Researcher: A lysine on one of the target's helices sits right against the nanobody's CDR3. What surrounds it?

The target, a TfoX C-terminal domain-containing protein from Candidatus Peregrinibacteria, is: MGQLKTLPNIGKKMEKHLSEIGVSTLNDLKKMGALEAWRRIRAKDPQKDCCICALYALEGAIMGIRWHELPEKVKEALREKANEERTASF

The starting nanobody is: DVQLVESGGGSVQAGGSLRLSCAASGKTFALYAMGWFRQAPGKEREGVAAGSTDGGTTYYADSVKGRFTVSLDNAENTVYLQMNSLKPEDTALYYCAARVLNLPDYDREKDYNYWGQGTQVTVSS

Predicted complex (target, then binder):
Amino acid sequence: MGQLKTLPNIGKKMEKHLSEIGVSTLNDLKKMGALEAWRRIRAKDPQKDCCICALYALEGAIMGIRWHELPEKVKEALREKANEERTASF
Amino acid sequence: DVQLVESGGGSVQAGGSLRLSCAASGKTFALYAMGWFRQAPGKEREGVAAGSTDGGTTYYADSVKGRFTVSLDNAENTVYLQMNSLKPEDTALYYCAARVLNLPDYDREKDYNYWGQGTQVTVSS
């Protein structure tokens, strides 16, 4: 049974993506963090544009809330960190 | 949103102690870390001490290790900085800060999303 399927925002597709990066439990996801998990999923599938909503979904899953309920400061912080990779490539 | 209010600053003689407090209110469930920064006149603001809200990680600047202790009271949503063996070089405006992401490196000012107003600590020789 997939422990991750019981989390908010996590469906079968996301559970598969997480398993491919070595994340199979909530504790695994908490230790890695949503941002790093999102980055690793994107790195394994560079043709698939993993949207920012997937990042919010992962953070919400860690917090135990739906991603729409994330405080705006949390979403803003996640967006800022996601964008830093583009500027750091210079 | 989250509001942070510092208290406990003041003047002490070298070798003395102070305890700073910072009460957090609002959506505190979103915080991953709380900590303390300080800014001395003419210097850049620097990280002093911080801790994760789950209690698993603490950070101390080298200049304060063994003298300062950061602690968090989750029931009161309050972070404390116990400052012992104070030195004149500890004189600064001390800021409480909180961040909403699970990130390494607890001393990066840019990663903190909420800031208090600051409380002055003055250590005289």

Modeller: That lysine is K81, numbering each chain sequentially. The mostly helical site also includes the target's nonpolar V74, A77 and L78, acidic E59, and P71 in a loop. All structures and binding effects here are computed, with nothing measured. Each step mutates the best nanobody so far, the parent sequence.

Researcher: What does L103F do, where the CDR3 leucine rests against the target's K81?

Modeller: Computed binding goes down. The variant has no reliable pose, so contacts cannot explain why.

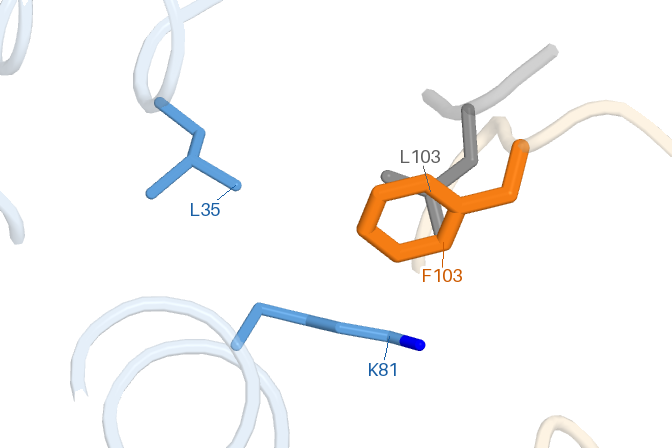
L103F near L35 and K81, with the old side chain gray, the new one orange and target residues blue. In every panel, a dashed line is a polar contact in that particular model; the text follows the consensus of the predictions, so the two can differ.

Researcher: Next come Y32F, L101Q and R108Y. Y32 in CDR1 hydrogen-bonds to the target's E59, while in CDR3, L101 lies against A77 and L78 and R108 is near the similarly charged K81.

Modeller: Predicted affinity decreases sharply, and the pose is uncertain. Losing the tyrosine hydroxyl or putting an amide on a nonpolar patch could hurt, but the mutations cannot be separated.

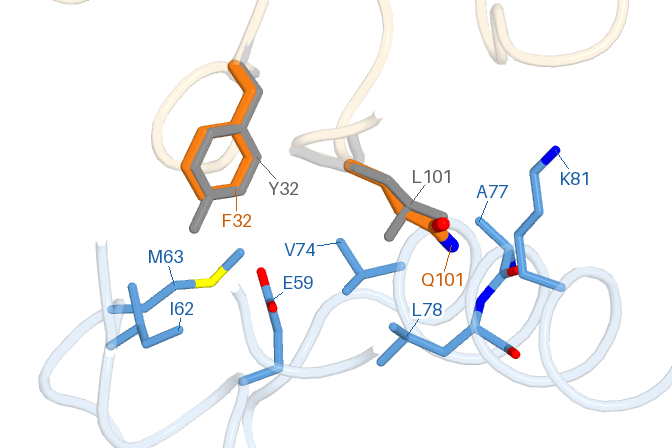
L101Q and Y32F laid onto the parent's pose, with target residues including E59, A77 and L78.

Researcher: And L101F, N113G and Y114I, all in CDR3? Besides L101's contacts, N113 grazes the target's K73 and A77, and Y114 leans on K73.

Modeller: This is a much poorer predicted binder, with no dependable placement. A ring may fit badly at 101, or glycine may loosen the loop.

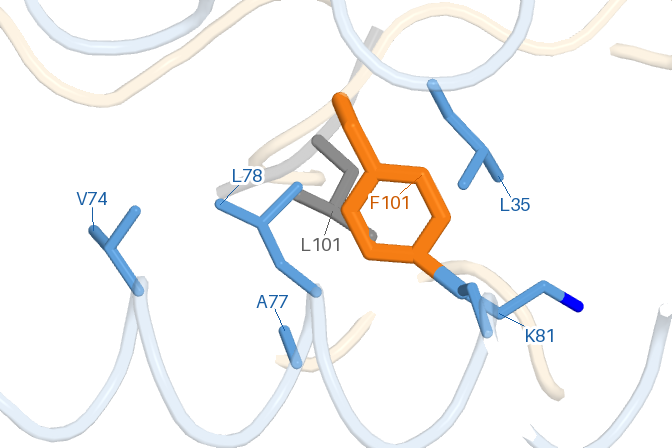
L101F with the target's V74, A77 and L78.

Researcher: What about A30M with D111N? A30 in CDR1 only brushes the target's M63, P71 and V74, and D111 in CDR3 forms a salt bridge with K81.

Modeller: The calculation favors the pair, which becomes the parent sequence. M30 settles against the target's P71, K73 and V74. N111 hydrogen-bonds to K81, as does the backbone of the nanobody's K110, while Y32 loses its bond to E59. Methionine plausibly fills space that alanine leaves empty, though neither mutation is tested alone.

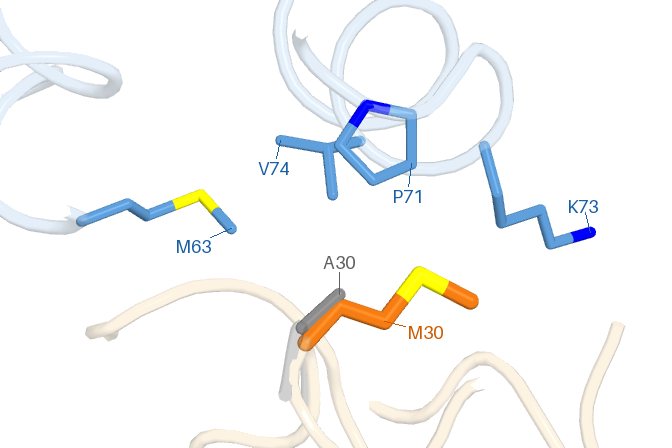
A30M with the target's M63, P71, K73 and V74.

Researcher: How does L103R fare, replacing the leucine beside the target's K81?

Modeller: Computed binding goes down steeply, and no trustworthy pose emerges. Repulsion between arginine and that lysine is a reasonable guess.

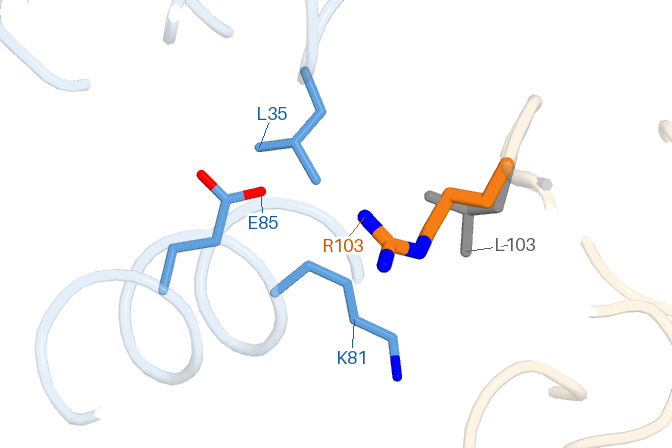
L103R with the target's L35, K81 and E85.

Researcher: Y32 now has no lasting contact with the target. What happens with Y32S?

Modeller: It is a poorer predicted binder. Serine makes no lasting contact either, so the contacts leave this unexplained.

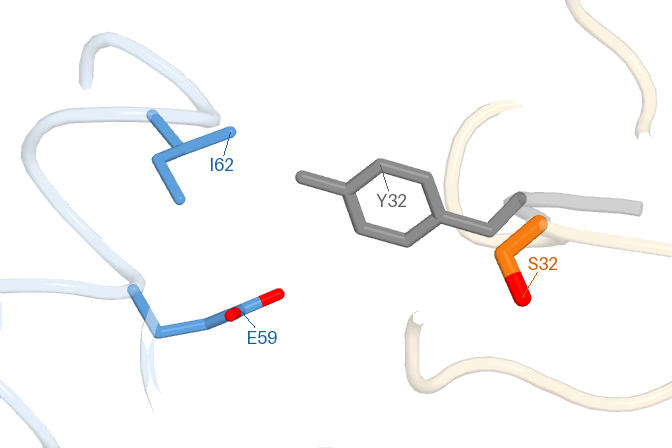
Y32S with the target's E59 and I62.

Researcher: And L103F on this parent, where the leucine still meets the target's K81?

Modeller: Predicted affinity decreases. The ring keeps that contact and the nanobody's N113 reaches the target's K73. However, the nanobody's K110 loses its backbone bond to K81 and brings its own positive charge close, which may account for the drop.

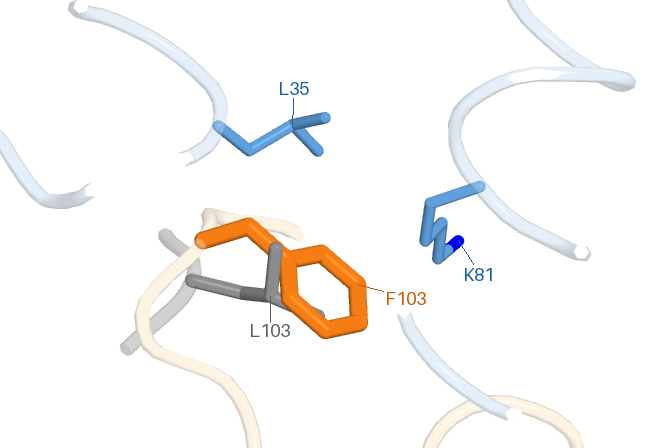
L103F with the target's L35 and K81.

Researcher: What of L101R, at the leucine covering the target's A77 and L78?

Modeller: The calculation strongly disfavors it and cannot place it with confidence. A long, charged side chain probably suits this nonpolar patch poorly.

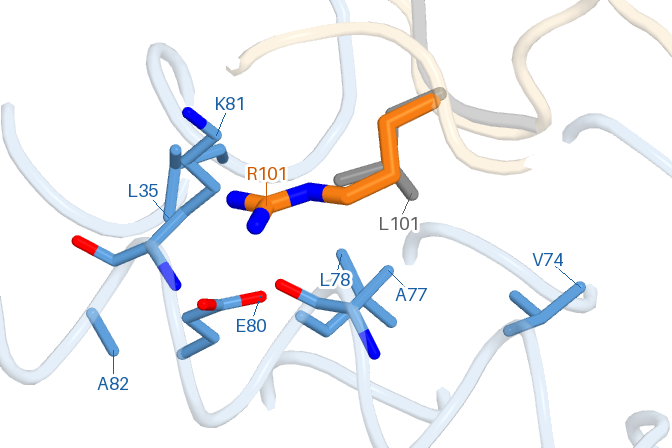
L101R laid onto the parent's pose, with target residues including A77, L78 and K81.

Researcher: Suppose Y32K and L103F come together. The tyrosine has no stable partner, and the leucine touches the target's K81.

Modeller: Computed binding is about level, so the parent sequence stays. K32 forms a salt bridge with the target's E59, F103 rests on K81, and V100 gains contact with K73. Backbone hydrogen bonds disappear, between the nanobody's N102 and the target's K30 and between K110 and K81. Gains and losses may cancel.

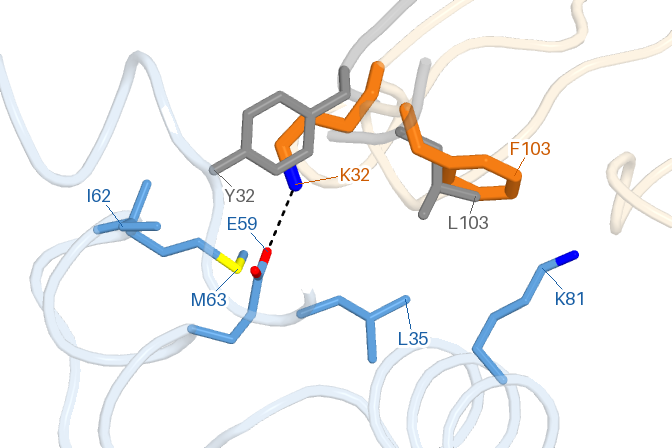
L103F and Y32K with target residues including E59 and K81.

Researcher: And Y32K alone, replacing that unengaged tyrosine?

Modeller: Predicted affinity increases greatly, and this becomes the parent sequence. K32 bridges to the target's E59, although L103 eases away from K81. Lysine offers reach and a complementary charge, a combination tyrosine and serine lack. The comparison suggests that L103F offsets this gain in the previous step.

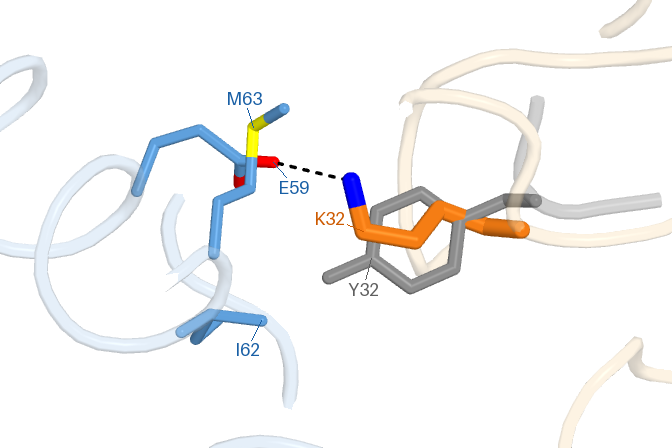
Y32K with the target's E59, I62 and M63.

Researcher: Next are A33G, T57D and L103F. A33 in CDR1 and T57 in CDR2 have no persistent target contact, and L103 now just skims the target's L35 and K81.

Modeller: The variant is a far poorer predicted binder. Yet F103 sits against L35 and K81, and V100 and N113 both gain the target's K73, while G33 and D57 stay unengaged. The contacts don't explain it, though glycine might destabilize CDR1.

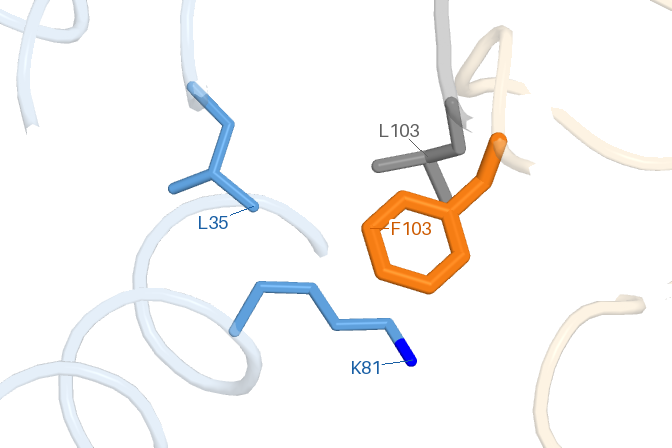
L103F with the target's L35 and K81.

Researcher: What does V100A do? This CDR3 valine sits against the target's V74.

Modeller: Computed binding goes down heavily, leaving no credible pose. Alanine may be too small to maintain that hydrophobic contact.

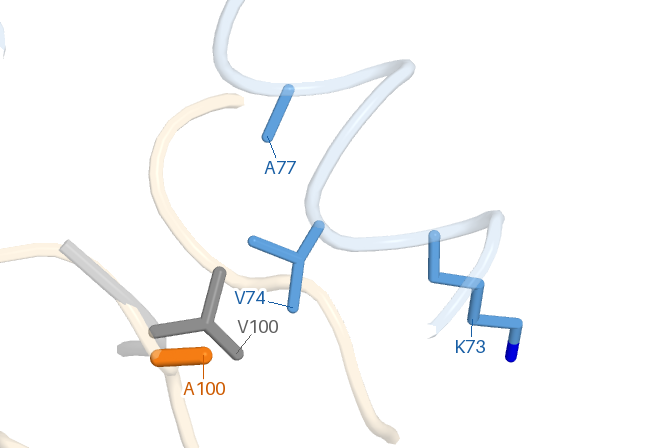
V100A with the target's K73, V74 and A77.

Researcher: Then T57D, V100I and D107G? Of the old residues, only V100 holds a target contact, with V74.

Modeller: They are strongly disfavored by the calculation. I100 spreads across the target's K73, V74 and A77, but the nanobody's M30 loses K73, and D57 and G107 engage nothing consistently. Isoleucine may crowd its neighbor, or glycine may unsettle CDR3.

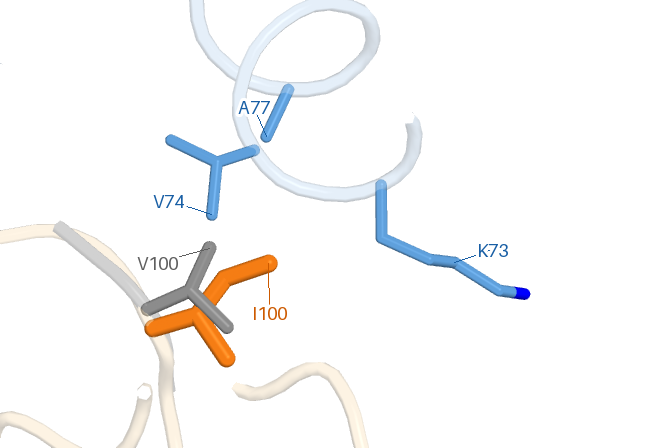
V100I with the target's K73, V74 and A77.

Researcher: How about K32R, V100F and L101A? These replace the nanobody's partners for the target's E59, for V74, and for A77 and L78, respectively.

Modeller: Predicted affinity decreases markedly, with the pose in doubt. Arginine keeps the charge, so the resized hydrophobic residues are likelier suspects, but none is isolated.

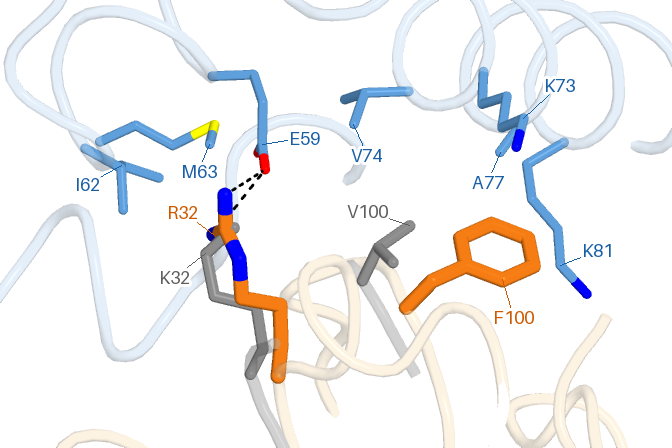
V100F and K32R with target residues including E59, V74 and A77.

Researcher: What about just T57D and L103F? T57 is unengaged, and L103 lightly touches the target's L35 and K81.

Modeller: Computed binding goes down. F103 lies against K81 and D57 finds no partner, which explains little. The loss is smaller than with A33G included, suggesting that glycine carries its own cost.

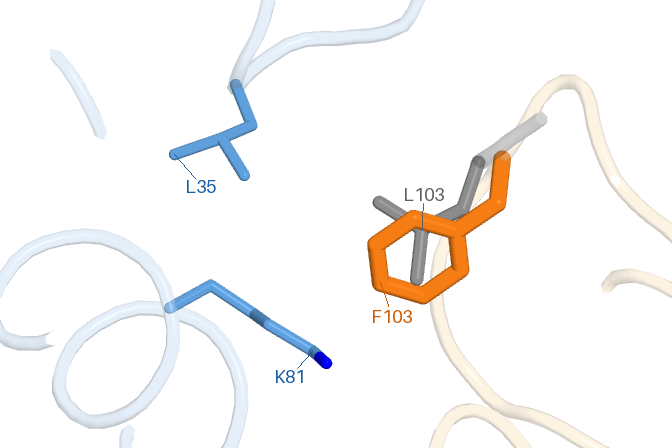
L103F with the target's L35 and K81.

Researcher: And T57D, L103F and D105T? The first two replace the same residues, and D105 in CDR3 has no regular target contact.

Modeller: This is a better predicted binder and becomes the parent sequence. F103 meets K81, while D57 and T105 stay unengaged. The nanobody's D54 gains a salt bridge with the target's K30, which N102 now leans on, and the nanobody's K32 takes up contact with M63 as F29 loses it. Only D105T differs from the previous step, so it makes the difference in this background, perhaps by letting CDR3 settle differently.

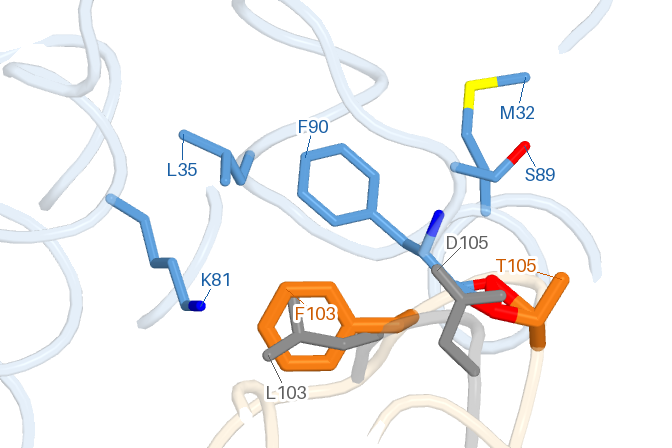
L103F and D105T with target residues including M32, L35 and K81.

Researcher: Which design is best overall?

Modeller: That last one, carrying A30M, Y32K, T57D, L103F, D105T and D111N. It is a far better predicted binder than the start, with a confidently modelled interface.

Its sequence is: DVQLVESGGGSVQAGGSLRLSCAASGKTFMLKAMGWFRQAPGKEREGVAAGSTDGGDTYYADSVKGRFTVSLDNAENTVYLQMNSLKPEDTALYYCAARVLNFPTYDREKNYNYWGQGTQVTVSS

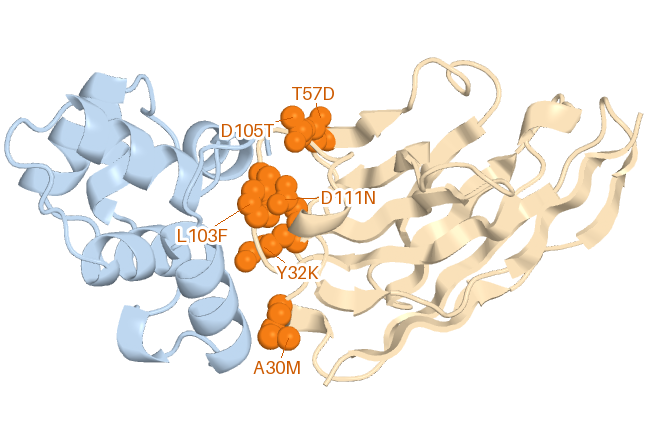
The final complex, with the target pale blue, the nanobody pale orange and side chains that differ from the start as orange spheres.

Researcher: So what does this target want from a binder?

Modeller: The predictions favor a hydrophobic center with complementary charges around it. In CDR1, F29 covers the target's P71, methionine at 30 reaches P71, K73 and V74, and lysine at 32 pairs with E59, the clearest single gain. In CDR2, D54 pairs with the target's K30.

In CDR3, they favor valine at 100 against the target's V74 and leucine at 101 against A77 and L78. N102 and P104 rest on the target's K30 and M32. Its K81 takes hydrogen bonds from N111 and the K110 backbone, with a nonpolar residue alongside at 103. Phenylalanine there is part of a predicted gain only when D105T accompanies it.

The calculation disfavors arginine at 101 or 103, alanine at 100 and serine at 32. Every variant that alters 100 or 101, or introduces a loop glycine, is a much poorer predicted binder, although most carry other mutations too.